Biochemist: The target is an OmpA family protein from Croceimicrobium: MLVFFEFDSHRIQTLEAQRLFEWLDDNGNRNAQLYVLEAHADNTGPTEYNDALKLKRAETVKDFLMRQGISGRKIVIRPESEIQEQTKPDFLYRRVRIILQ

The starting minibinder is: MKELIEKLMELLSLAAEAQKNADDEKAQKKIVKEFKKIVKEFLKALNEAEDVSEEEKEILRDDLKNIVKFFRKTVKRAKARRRARQ

Folding the sequences together gives this model.
Amino acid sequence: MLVFFEFDSHRIQTLEAQRLFEWLDDNGNRNAQLYVLEAHADNTGPTEYNDALKLKRAETVKDFLMRQGISGRKIVIRPESEIQEQTKPDFLYRRVRIILQ
Amino acid sequence: MKELIEKLMELLSLAAEAQKNADDEKAQKKIVKEFKKIVKEFLKALNEAEDVSEEEKEILRDDLKNIVKFFRKTVKRAKARRRARQ
């Protein structure tokens, strides 16, 4: 599942929070063994700022999942550098991907 | 990949518009028609994409399925709200 963010923000908007909540209740998504969070950043700012924003976005999604009862031990934040992406426009990067394992 | 993500975000924007205009049946019909149009355009673009691996295409199909399901629930809730007001 993709969780989208506004430009320069790490807050989950109300619509996305509702969509993520409903997704957790569907198809056994609440019962996964592992939740891998892959964060993407806007590529329009300094690299250090973008790296911090990526981490904040991933941490915000993790906190949301934990508030919904998902164990923090089941949630892993994976660095973006482990995925192939670097040349894409910045609005493609305003997201966190949740991968169930 | 840019075009595909843009279409997914446009579909979510239509879901937001459907929530905002829950009481307007004419707006709901127009939003549903546009949503279906964008879904068709997404699937065509996904099939024609040469810079997207088959693994990535499957991820995008799953995201589309989630968005379509969310949109259908949104429209259903709007219809139920209008019927409760009658």

Structural biologist: Every structure and binding outcome here comes from computation, and none from measurement.

Biochemist: Which direction does predicted affinity move with Ile67Lys, in the binder's third helix?

Structural biologist: Downward. Neither the start nor the variant has a reliable placement on the target, so contacts can't say why. We keep the starting design.

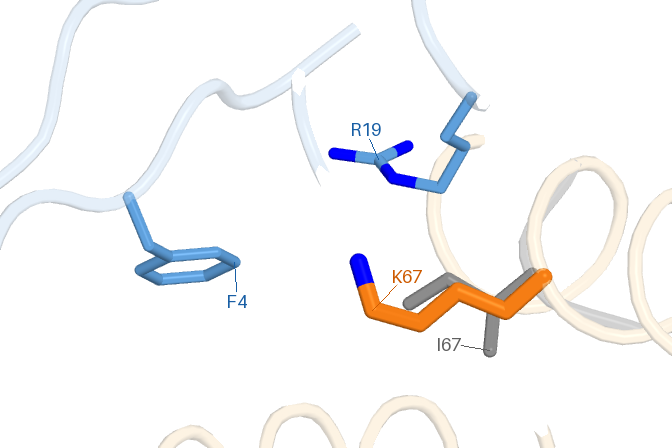
Ile67Lys near the target's Phe4 and Arg19, with the old side chain gray, the new one orange and target residues blue. These views use one predicted model apiece and draw its polar contacts as dashes; only those that persist from model to model count as bonds in the text.

Biochemist: How does Glu6Met, in the first helix, stack up against the start?

Structural biologist: Roughly level in predicted binding. Trading a negative charge for a flexible hydrophobic chain leaves the placement uncertain, and we don't keep it.

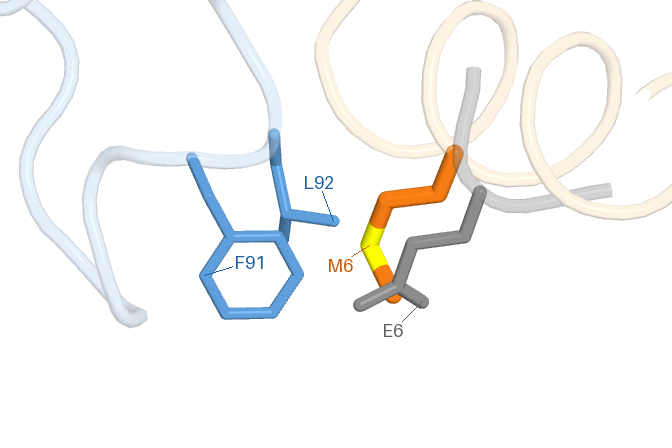
Glu6Met with the target's Phe91 and Leu92.

Biochemist: Up, down or flat after Ile5Ala with Arg77Trp?

Structural biologist: Down, by prediction. The first helix loses bulk and the third swaps a positive charge for an aromatic ring. I can't separate their effects, and there are no dependable contacts to consult.

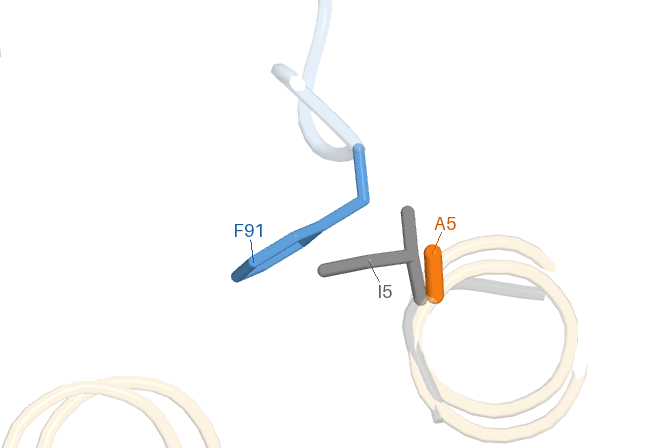
Ile5Ala with the target's Phe91, the old binder laid onto the new pose.

Biochemist: If I drop Gln19Leu, do I miss a better predicted binder?

Structural biologist: No, modelled binding declines on this background. A polar amide in the first helix becomes hydrophobic, but the unsettled pose offers no explanation.

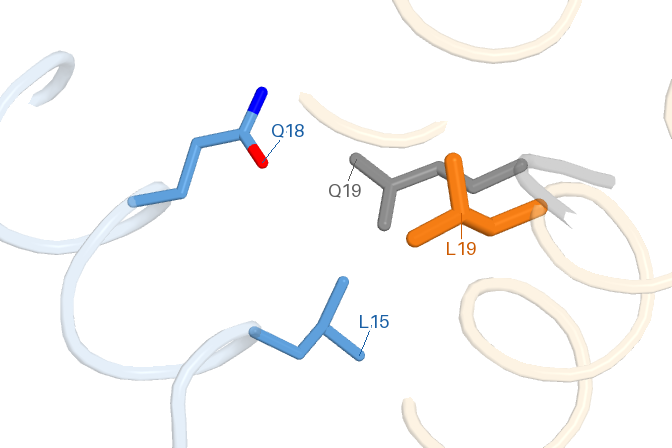
Gln19Leu with the target's Leu15 and Gln18.

Biochemist: Which way do Asn66Lys and Phe70Asn take things?

Structural biologist: Toward weaker predicted binding. The third helix gains a charge and loses an aromatic ring. Either could matter, and the placement stays uncertain.

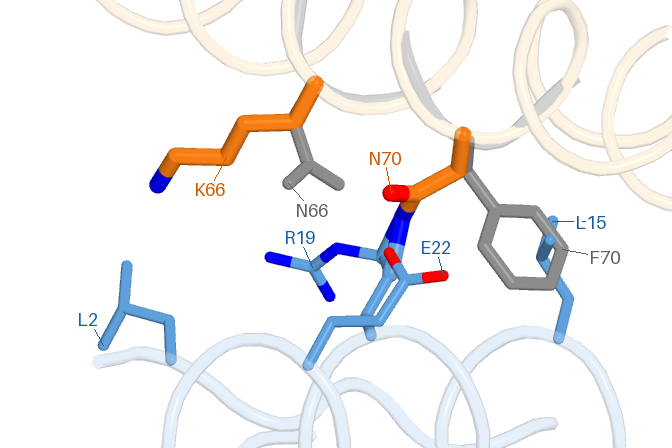
Phe70Asn and Asn66Lys with the target's Leu2, Leu15, Arg19 and Glu22, the old binder laid onto the new pose.

Biochemist: How does Glu6Asp with Arg77Glu compare with the best design so far?

Structural biologist: It falls behind in the prediction. One mutation shortens an acidic side chain and the other reverses a charge, with no trustworthy pose to tell them apart.

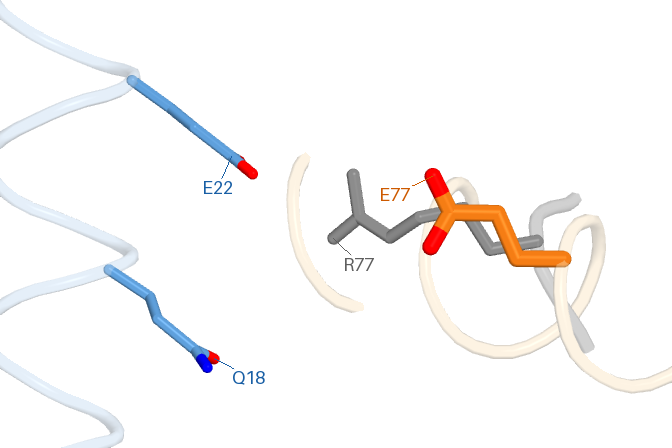
Arg77Glu with the target's Gln18 and Glu22.

Biochemist: Lys2Arg with Phe70Ala: up, down or flat?

Structural biologist: Computed binding goes down. Lys2Arg preserves a charge, while Phe70Ala cuts a large side chain to a methyl group. That is the bigger chemical change, but this step doesn't isolate it.

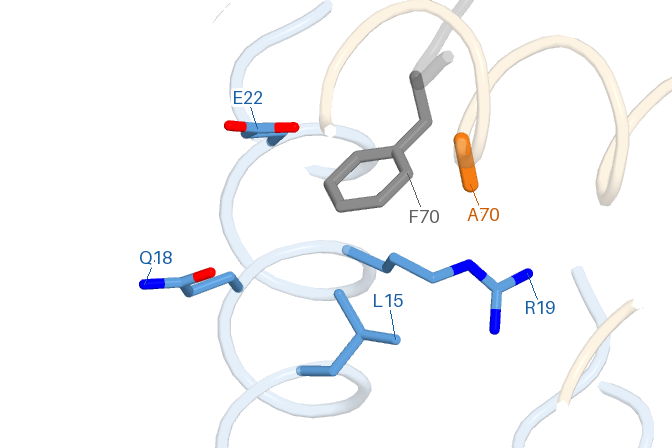
Phe70Ala with the target's Leu15, Gln18, Arg19 and Glu22.

Biochemist: Would I lose anything by skipping Phe70Gln alone?

Structural biologist: No, it's predicted to bind worse. Here the position is isolated, so I infer that phenylalanine supplies something a polar amide can't. Without a credible pose, that could be either target contact or support for the binder's fold.

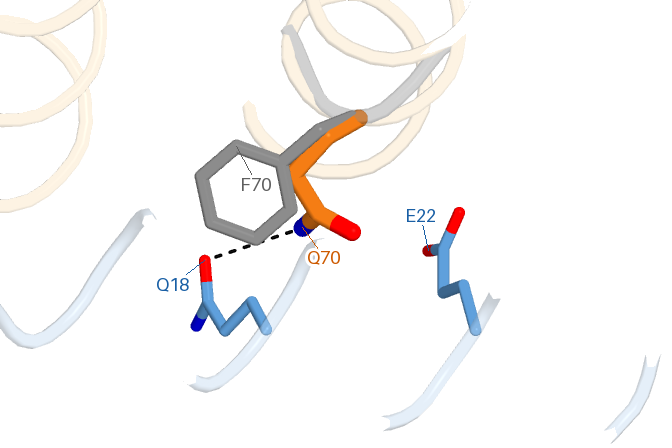
Phe70Gln with the target's Gln18 and Glu22, the old binder laid onto the new pose.

Biochemist: Where does predicted affinity go with Leu12Ala and Phe70Tyr?

Structural biologist: Downward. Tyrosine retains the ring and adds a hydroxyl, while alanine strips hydrophobic surface from the first helix. The complex remains too uncertain to blame either.

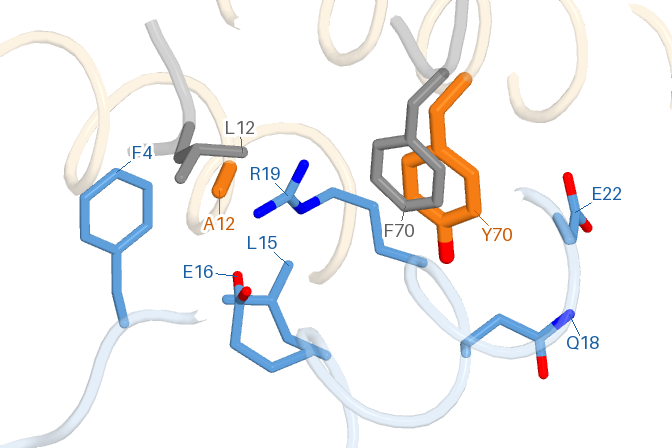
Phe70Tyr and Leu12Ala with target residues including Phe4, Leu15, Arg19 and Glu22.

Biochemist: How does Lys69Glu measure up?

Structural biologist: About even in modelled binding, despite a charge reversal in the third helix. It brings no convincing pose, so Lys69 stays.

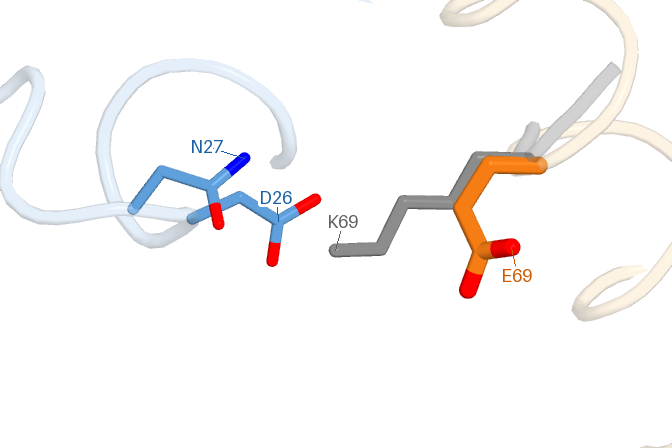
Lys69Glu with the target's Asp26 and Asn27.

Biochemist: Up, down or flat for Glu6Lys plus Ala16Met?

Structural biologist: Down, in the prediction. The first helix takes both a charge reversal and extra bulk, and no reliable contacts show which matters.

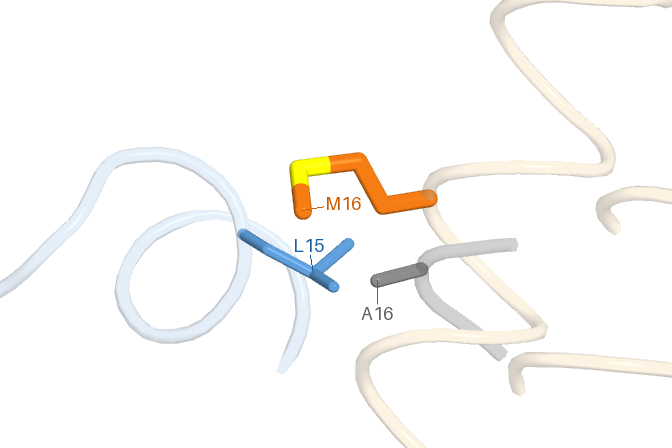
Ala16Met with the target's Leu15.

Biochemist: Would leaving out Lys69Met with Phe70Tyr cost me a better design?

Structural biologist: No, expected binding falls, again without a settled placement. Every variant replacing Phe70 has fared worse, though mostly alongside another mutation. The start is still the best design so far.

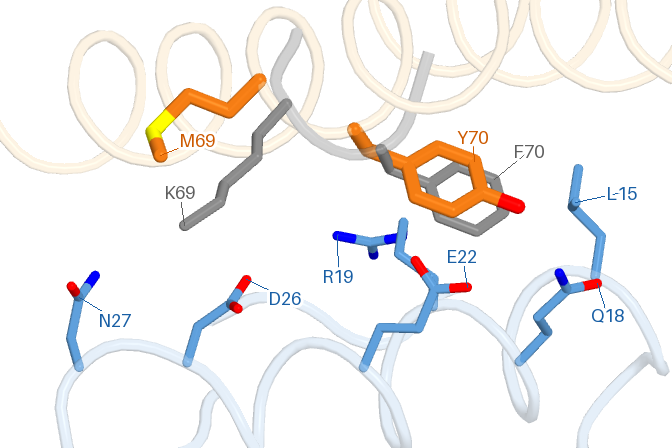
Phe70Tyr and Lys69Met with target residues including Leu15, Arg19, Glu22 and Asp26.

Biochemist: Which direction with Ala15Val and Lys79Ala?

Structural biologist: Predicted affinity moves upward, and a credible pose appears. Val15, in the binder's first helix, rests against Leu15 on a target helix. Ala79, in the third helix, makes no consistent target contact. Valine's extra hydrophobic surface plausibly suits that leucine, but alanine could help indirectly, for instance by favoring the helix. We carry both forward.

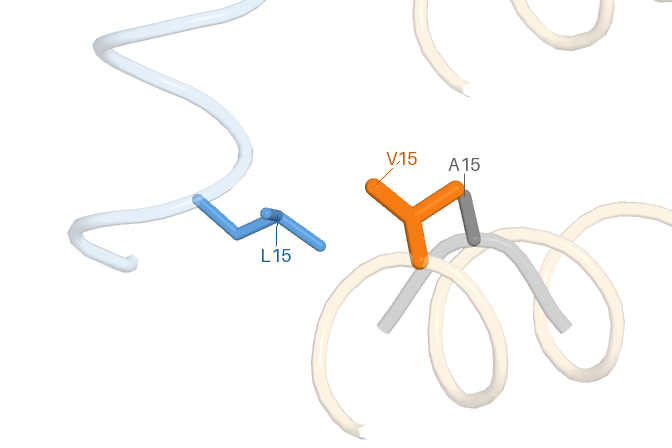
Ala15Val with the target's Leu15.

Biochemist: How does Asp63Glu stack up against that design?

Structural biologist: Roughly level, as modelled. Asp63, in the third helix, lies against the target's Leu2, hydrogen-bonds to its backbone and forms a salt bridge with the target's Arg19. The longer glutamate does all that and also reaches the target's Met1, while the binder's Ile5 loses contact with the target's Phe4. Either acid seems able to link that strand and helix. Asp63 stays for now.

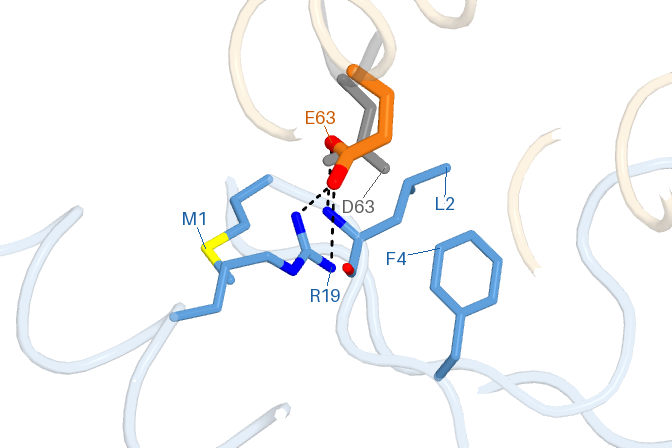
Asp63Glu with the target's Met1, Leu2, Phe4 and Arg19.

Biochemist: Up, down or flat after Ile5Ser?

Structural biologist: Predicted binding goes sharply up. Ile5 sits against the target's aromatic Phe4, Phe91 and Tyr93. Serine instead hydrogen-bonds to Asp90 in a target loop, and the pose shifts. The binder's Leu8 and Leu12 now meet the target's Phe91, with Leu12 leaving the target's Phe4 and Arg19. The binder's Glu56 also gains a salt bridge to the target's Arg95.

I infer that a small polar residue lets the binder settle differently, with the leucines taking over at the aromatic ring. The earlier Ile5Ala doesn't test size alone, since it came with Arg77Trp on another background. We keep Ser5.

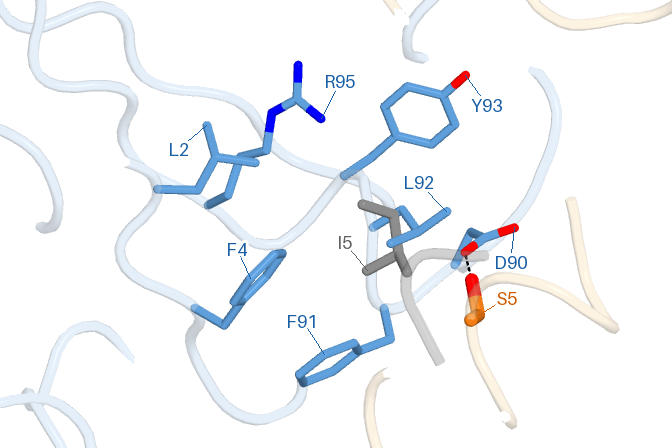
Ile5Ser with target residues including Phe4, Asp90, Phe91, Tyr93 and Arg95.

Biochemist: If I drop Arg77Tyr, am I missing a better predicted binder?

Structural biologist: No, computed binding is far worse. Arg77 forms a salt bridge with Glu22 on the target's helix, and with tyrosine the whole placement becomes unreliable. A neutral ring can't replace that charge pairing, which probably helps anchor the third helix. The earlier declines with tryptophan and glutamate here fit, though both came with other mutations.

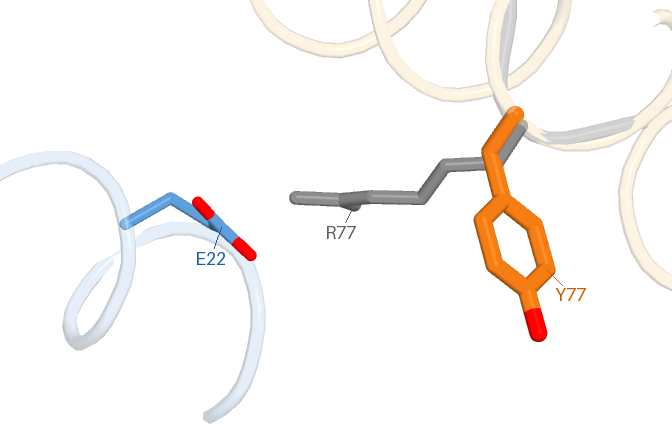
Arg77Tyr with the target's Glu22, the variant laid onto the earlier design's pose.

Biochemist: Which way does modelled affinity move with Asp63Phe and Asn66Asp?

Structural biologist: Steeply downward, and the pose is no longer dependable. Phenylalanine can reproduce neither Asp63's hydrogen bond to the backbone of the target's Leu2 nor its salt bridge to the target's Arg19. The binder's Asn66 hydrogen-bonds to that same arginine, and aspartate might still pair with it. I therefore suspect Asp63Phe, but can't separate the two. We keep neither.

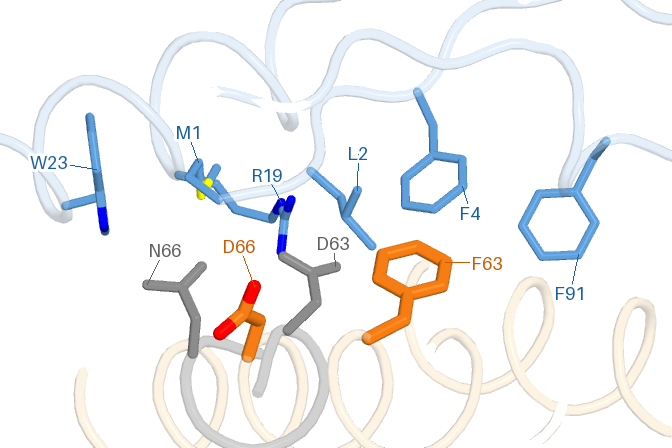
Asp63Phe and Asn66Asp with target residues including Met1, Leu2, Phe4 and Arg19.

Biochemist: How does Gln19Leu with Asp63Glu compare with the best design so far?

Structural biologist: It comes out ahead in predicted binding. The binder's Gln19 hydrogen-bonds to the target's Gln18, whereas leucine only grazes the target's Leu15 and Gln18. Glu63 preserves the backbone hydrogen bond and salt bridge, and extends its contact from the target's Leu2 to Met1 and Phe4. The binder's Leu12 regains the target's Arg19, while Ile67 loses it, and the binder's Lys73 gives up a salt bridge to the target's Glu22.

Glutamate's reach may suit the shifted pose. Yet on earlier backgrounds Asp63Glu alone was level and Gln19Leu alone was worse, so neither gets sole credit. We keep both.

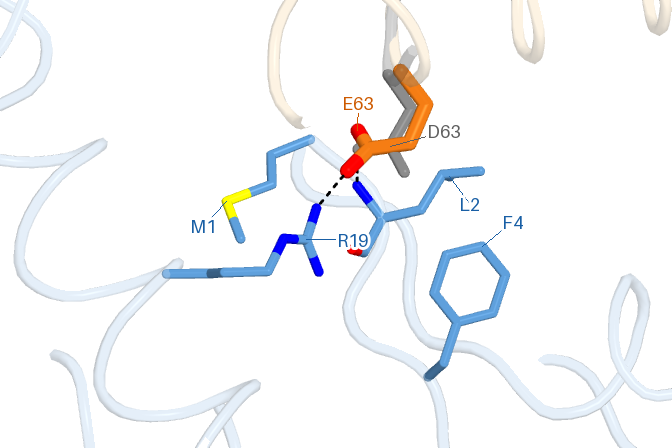
Asp63Glu with the target's Met1, Leu2, Phe4 and Arg19.

Biochemist: Which design is best overall?

Structural biologist: That one, carrying Ile5Ser, Ala15Val, Gln19Leu, Asp63Glu and Lys79Ala. It has a confidently modelled interface and is predicted to bind far better than the start: MKELSEKLMELLSLVAEALKNADDEKAQKKIVKEFKKIVKEFLKALNEAEDVSEEEKEILRDELKNIVKFFRKTVKRAAARRRARQ

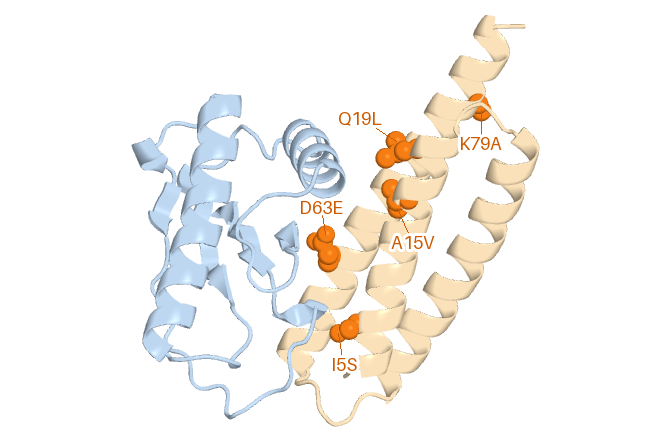
The whole final complex, with the target pale blue, the binder pale orange and side chains that differ from the start as orange spheres.

Biochemist: So what does this target want from a binder?

Structural biologist: The predictions favor hydrophobic contacts held in register by polar ones. On the binder's first helix, they favor a small hydrogen-bonding residue, Ser5, beside the target's Asp90. Hydrophobic Leu8, Met9 and Leu12 then gather around the target's Phe91, with the leucines also reaching the target's Phe4, Leu92 and Leu15.

On the third helix, position 63 suits an acid that engages both the backbone of the target's Leu2 and its Arg19. The binder's aromatic Phe70 lies across the target's Leu15, Gln18, Arg19 and Glu22, while the binder's Ile59 and Leu60 cover the target's Leu2 and Leu92. Complementary charges complete the interface: the binder's Arg77 pairs with the target's Glu22, Lys69 and Lys73 with its Asp26, and Glu56 with its Arg95. Those lysine and Glu56 pairings are modelled contacts that no step tests in this pose.

The predictions argue against bulky isoleucine at binder position 5, replacing Phe70, removing the positive charge at 77 and, more tentatively, putting an aromatic ring in place of the acid at 63.